Interviewer: The target is the DNA binding domain protein of a 6-O-methylguanine DNA methyltransferase from the Terrabacteria group: MDALMTFDESVYAAVRLIPRGRVATYGQIALLCGNPRASRAVGWALRRNPSPGAEIPCHRVVNREGRLAPAFAFGGPGAQRDLLEAEGVPFFADGRVDLKRCAWYGPKEGGSV

The starting design is a 63-residue minibinder: SKEEIEIIRILIKKASSALRFLREMLKRGPKSKKERENIEEAINMLIDLIIQLIRELERREAQ

Predicted complex (target, then binder):
């Protein structure tokens, strides 16, 4: 059953499920896709996404500290932040997303996923 | 749609496999208290994600 869906395809499908105004970490997407250790592979899959439109909301994926992707990933400085702020995602002053307020599900304090 | 529903079912199966893997890691003995806590946290997060997938499936099936 699962062999009919590539890893990249499962990443895109999982990311499409992140609600507007919520975020998930790369590690959380890797868990959902059946590969708990595949956080880097999630990042590469999102970089390979050829859809520049909003079909795959790649901007809703952040690292486990709430930090955004490098600027080149979304076409310029601040682009990911602008998209997330338009959705109501809260940020700390240092530029990290406030994961406690907007994670797709609530991460525990100090978690490594 | 029927395609989206099937995709969600596949993701639930993948997430369930990841959960089994994490439980096996606990069974084999974590190397440290911190590693044990990290694995337990990942398990709790994964259960939460599976619940969210089930809710999403129910929402789409009601349409």
């Amino acid at each position: 059953m699962d062999a009919l869906m590539t890893f990249d395809e499962s990443v895109y499908a999982a990311v499409r499920l992140i609600p507007r105004g919520r975020v998930a970490t790369y590690g959380q997407i890797a868990l959902l896709c059946g590969n708990p250790r595949a956080s880097r592979a999630v990042g590469w899959a999102l970089r390979r996404n050829p859809s520049p439109g909003a079909e795959i909301p790649c901007h809703r994926v952040v690292n486990r500290e709430g930090r955004l992707a490098p600027a080149f990933a979304f076409g310029g400085p601040g682009a990911q932040r602008d998209l997330l702020e338009a959705e109501g995602v809260p940020f700390f002053a240092d530029g990290r997303v406030d994961l406690k307020r907007c994670a797709w599900y609530g991460p525990k304090e100090g978690g490594s996923v | 749609s029927k395609e989206e529903i099937e995709i969600i079912r596949i993701l639930i199966k993948k997430a369930s496999s990841a959960l089994r893997f994490l439980r096996e890691m606990l069974k084999r003995g974590p190397k440290s208290k911190k590693e044990r806590e990290n694995i337990e946290e990942a398990i709790n997060m994964l259960i939460d994600l599976i619940i969210q997938l089930i809710r999403e499936l129910e929402r789409r099936e009601a349409q």

Where do they meet?

Designer: Two binder helices lie against the target's helical residues Ala13, Ala14, Leu17, Leu31 and Leu32, and its loops around Pro36 and Tyr105. Nothing here is measured; every structure and binding effect is a model's prediction. Each trial edits the template, our best design so far.

Interviewer: Binder Leu53, in helix 2, rests on target Leu32. Does the Leu53Glu variant retain less affinity than the template?

Designer: Yes, it is predicted to retain less. No reliable pose emerges, perhaps because a carboxylate suits this greasy patch poorly.

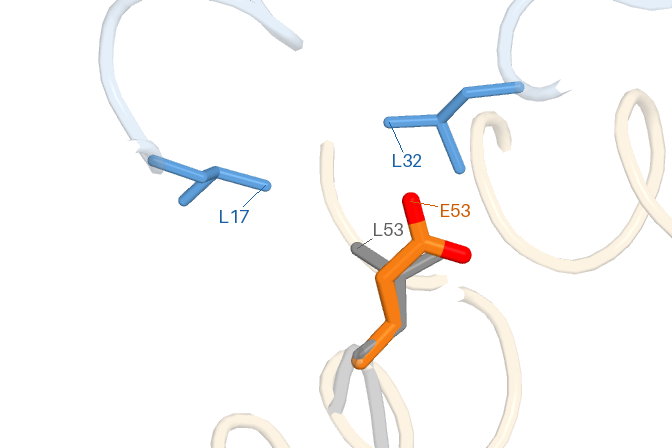
Leu53Glu overlaid on the template's pose near target Leu17 and Leu32, with the old side chain gray, the new orange and target residues blue. In every panel, a dashed line is a polar contact in that particular model; the discussion ignores those that don't recur across predictions.

Interviewer: Glu56, further along helix 2, has no lasting target contact. Does Glu56Arg weaken the interaction?

Designer: No, the modelled interaction is essentially unaffected. Arginine reaches target Leu17, apparently adding little, so Glu56 stays.

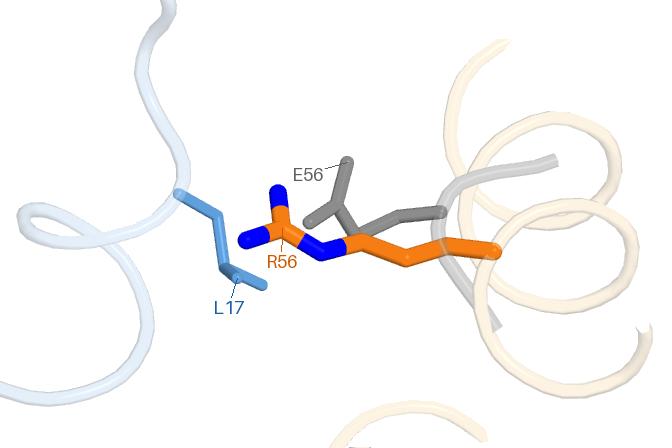
Glu56Arg beside target Leu17.

Interviewer: Leu49, in helix 2, nestles against target Leu32, Trp104 and Tyr105. Does Leu49Phe strengthen or weaken the complex?

Designer: It strengthens the predicted complex and enters the template. Phenylalanine keeps the same partners, and its broad ring probably fills this partly aromatic pocket better.

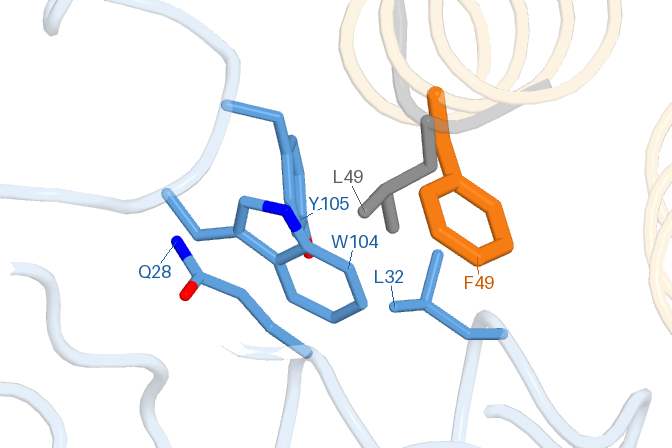
Leu49Phe with target Gln28, Leu32, Trp104 and Tyr105.

Interviewer: Lys14, in helix 1, lies along target Ser10 and Cys33. True or false: Lys14Glu makes a weaker binder.

Designer: True, predicted binding is far weaker, with no dependable pose. Glutamate shortens the side chain and reverses its charge, and either could matter.

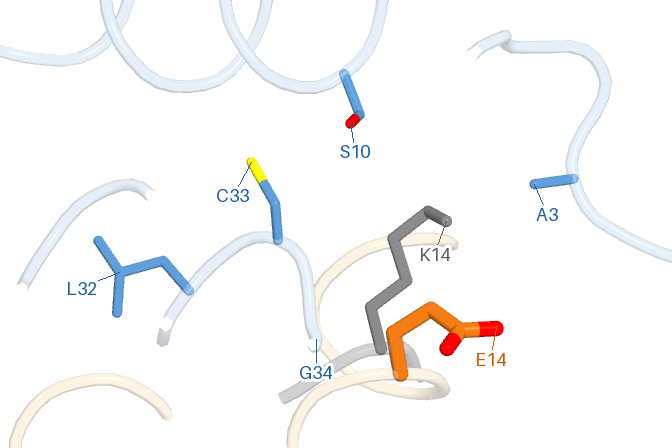
Lys14Glu overlaid on the template's pose near target Ser10 and Cys33.

Interviewer: Leu46, in helix 2, meets target Leu31. Could Leu46Ser give a tighter hold?

Designer: No, a much looser hold is expected, and the binder's placement becomes uncertain. Small, polar serine presumably cannot replace the contact between two leucines.

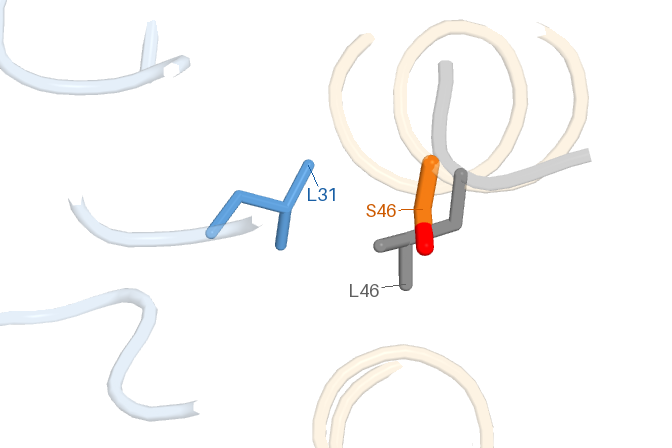
Leu46Ser beside target Leu31.

Interviewer: Back to Lys14, against target Ser10 and Cys33. Would Lys14Tyr bind better or worse than the template?

Designer: Far worse, by prediction, without a convincing pose. Since both an acid and a neutral ring fare badly, the position seems to favor lysine's slender, flexible chain, its positive charge, or both.

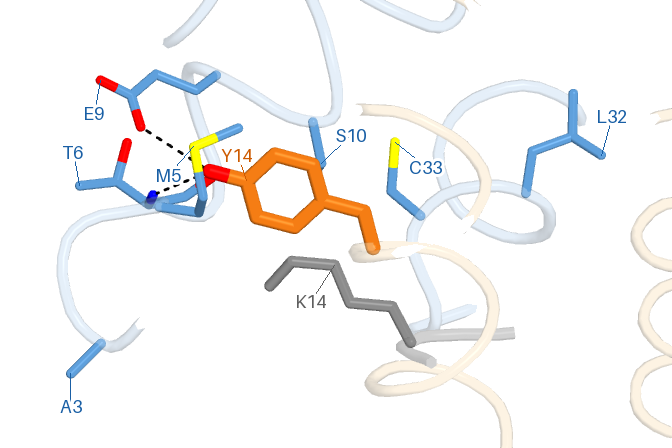
Lys14Tyr near target Met5, Ser10 and Cys33.

Interviewer: Phe49 sits among target Leu32, Trp104 and Tyr105. Does the Phe49Arg variant retain less affinity?

Designer: Yes, far less in the model, which finds no trustworthy pose. Burying a charge among those hydrophobic side chains is probably costly.

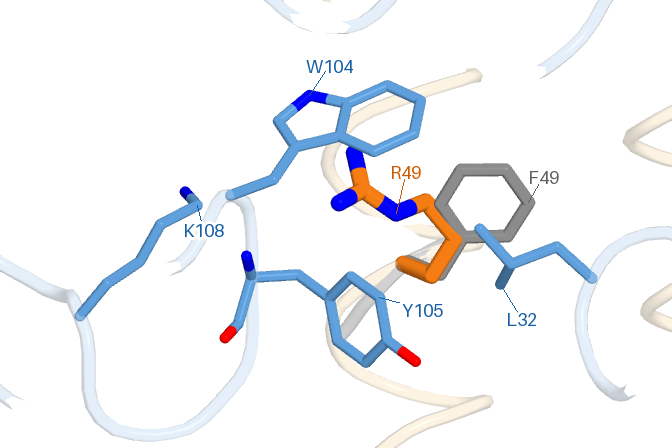
Phe49Arg overlaid on the template's pose near target Leu32, Trp104 and Tyr105.

Interviewer: In this template, Leu53 only grazes target Leu17. Does Leu53Val weaken the interaction?

Designer: Yes, the computed interaction weakens. Valine grazes Leu17 too, so contacts don't explain it. Branching next to the backbone may suit the helix less well.

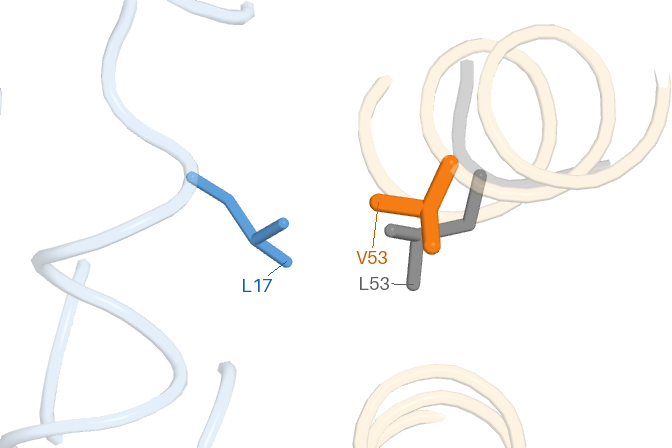
Leu53Val beside target Leu17.

Interviewer: Asp48, in helix 2, has no consistent target partner at present. Does Asp48Ser strengthen or weaken the complex?

Designer: It is predicted to weaken it. Serine brushes target Tyr105 and Gly106, which leaves the loss unexplained. The template keeps Asp48.

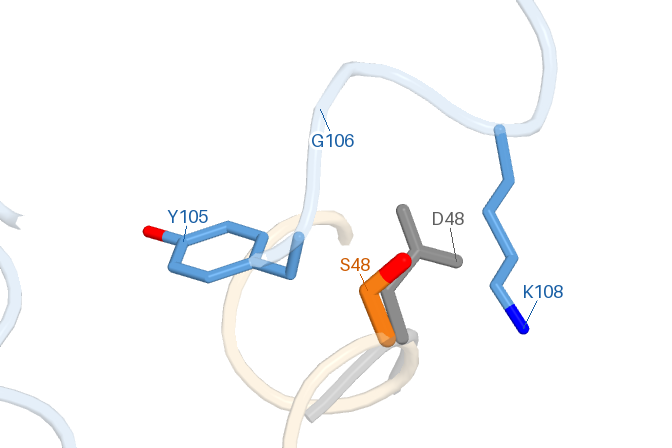
Asp48Ser near target Tyr105, Gly106 and Lys108.

Interviewer: Gln52, in helix 2, leans on target Tyr105. True or false: Gln52Asn makes a weaker binder.

Designer: False, it becomes a far stronger binder in the prediction, and the edit is kept. Asparagine hydrogen-bonds to the backbone of target Tyr105 and lies against Gly106, Pro107 and Lys108. Being one carbon shorter probably positions its amide for that bond. Helix 1 gains contacts too: binder Ile7, Ala15 and Ala18 meet target Ala13, Leu32 and Pro36, respectively.

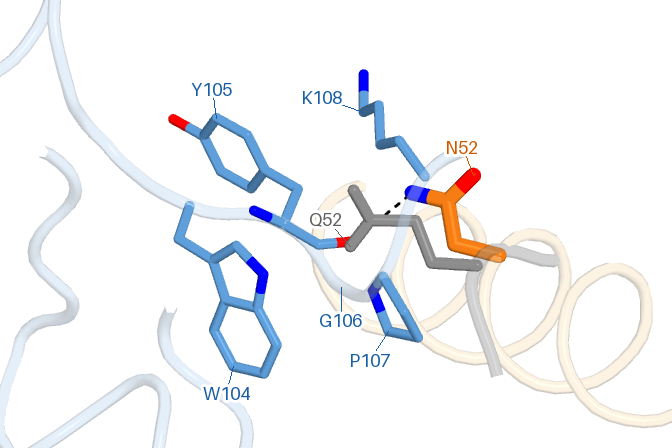
Gln52Asn with the target loop from Trp104 to Lys108.

Interviewer: So Ala15 now touches target Leu32. Could Ala15Arg give a tighter hold?

Designer: No, the modelled hold is far looser, with no settled pose. A long, charged side chain likely has no room where a methyl group fits.

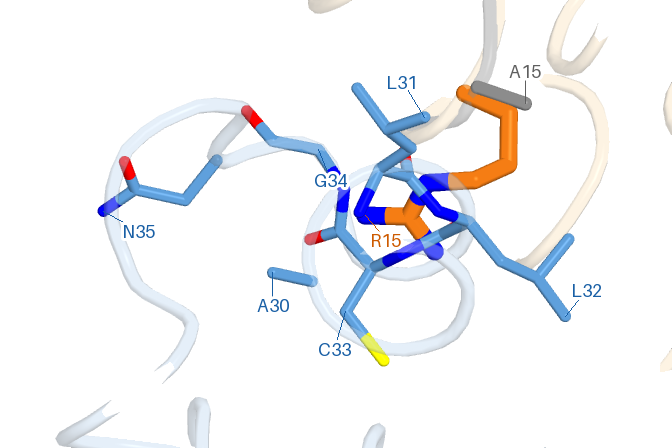
Ala15Arg overlaid on the template's pose near target Leu31, Leu32 and Cys33.

Interviewer: Glu56 now rests on target Pro107. Would Glu56Val bind better or worse?

Designer: Much worse, the model predicts. Valine still touches Pro107, so the contacts give no clear reason. Arginine was tolerated on an earlier template, hinting that a long, polar, helix-friendly residue matters more than the sign of its charge.

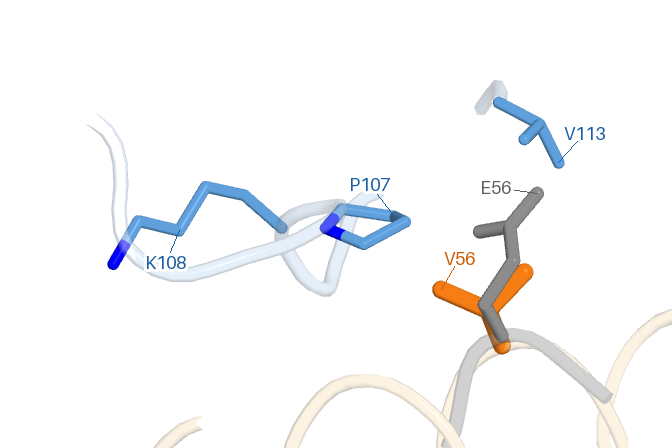
Glu56Val near target Pro107 and Lys108.

Interviewer: Phe49 now contacts target Gln28, Leu32, Trp104, Tyr105 and Gly106. Does the Phe49Tyr variant retain less affinity?

Designer: Yes, far less is predicted, and the pose is doubtful. Only a hydroxyl is added, suggesting that the pocket lacks either room or a hydrogen-bond partner for it.

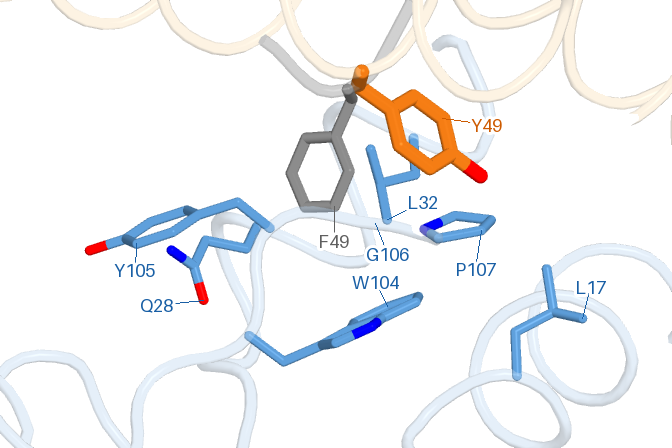
Phe49Tyr among target Gln28, Leu32, Trp104 and Tyr105.

Interviewer: Leu53 now lies against target Pro107. Does Leu53Ile weaken the interaction?

Designer: Yes, the computed interaction weakens sharply. Isoleucine only skims target Leu17 and Leu32. Binder Leu11 gains contacts with target Ser10 and Ala13, but binder Asn52 loses its hydrogen bond to target Tyr105. Like valine, isoleucine branches beside the backbone, which may disturb how this helix sits.

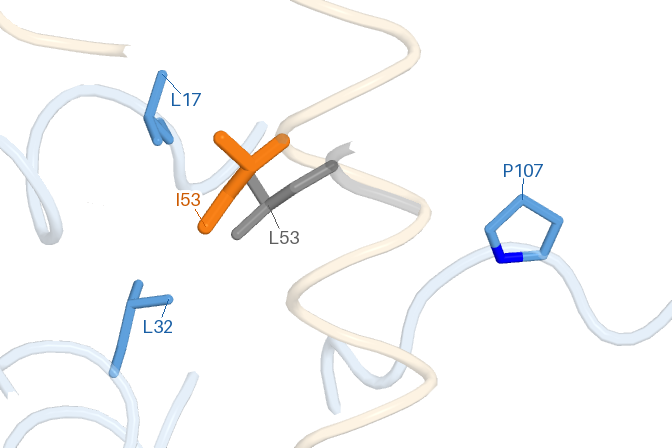
Leu53Ile with target Leu17, Leu32 and Pro107.

Interviewer: Met45, in helix 2, touches target Gln28 and Tyr105. Does Met45Thr strengthen or weaken the complex?

Designer: It greatly strengthens the predicted complex and joins the template. Threonine keeps Tyr105 and trades Gln28 for target Leu31, while binder Asp48 comes to rest on Tyr105. A compact side chain may let the helix settle more snugly.

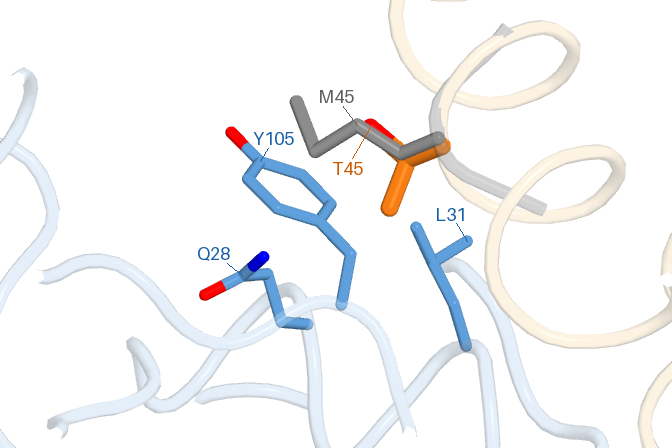
Met45Thr with target Gln28, Leu31 and Tyr105.

Interviewer: Asn52 bonds to the backbone of target Tyr105 and touches Gly106, Pro107 and Lys108. True or false: Asn52Leu makes a weaker binder.

Designer: True, expected binding is far weaker, and no credible pose remains. Leucine is similar in size but its side chain cannot hydrogen-bond, which supports the idea that a well-placed amide matters here.

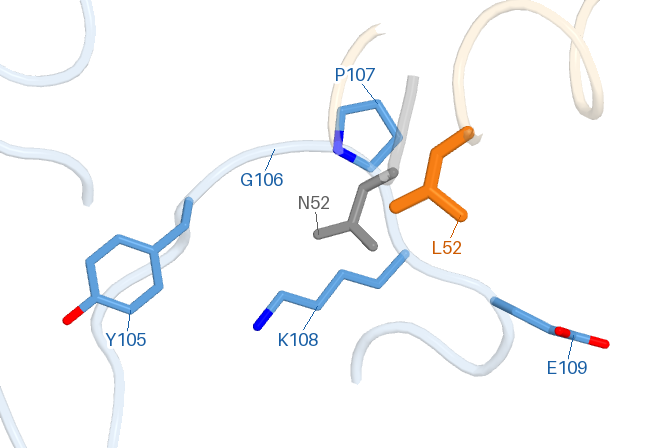
Asn52Leu beside the target loop from Tyr105 to Glu109.

Interviewer: Which design comes out best?

Designer: The one carrying Met45Thr + Leu49Phe + Gln52Asn, predicted to bind far better than the start, with a confidently modelled interface: SKEEIEIIRILIKKASSALRFLREMLKRGPKSKKERENIEEAINTLIDFIINLIRELERREAQ

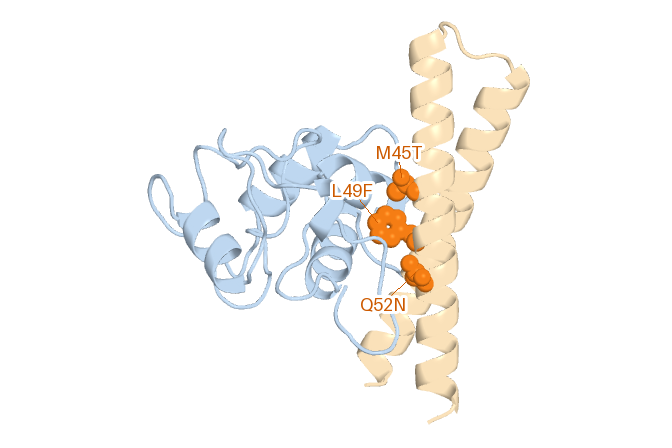
The final complex, with the target pale blue, the binder pale orange and side chains that differ from the start as orange spheres.

Interviewer: What does this target want from a binder?

Designer: On helix 2, the predictions favor phenylalanine at 49, in the pocket around target Leu32, Trp104 and Tyr105, and asparagine at 52, bonding to the Tyr105 backbone. They favor compact threonine at 45 and leucine at 46 against target Leu31, with aspartate kept at 48. By target Pro107, they prefer leucine at 53 and a long polar residue at 56.

On helix 1, they favor lysine at 14, along target Ser10 and Cys33, and little alanine at 15, against target Leu32. Binder Ile7, Ile10, Leu11, Ala18, Phe21 and Leu22 add hydrophobic contacts, though no trial varies them.

The predictions argue against charge or a hydroxyl at 49, glutamate or tyrosine at 14, arginine at 15, serine at 46 or 48, leucine at 52, glutamate at 53, and branching beside the backbone at 53 or 56. Even close chemical relatives can fare very differently on this surface.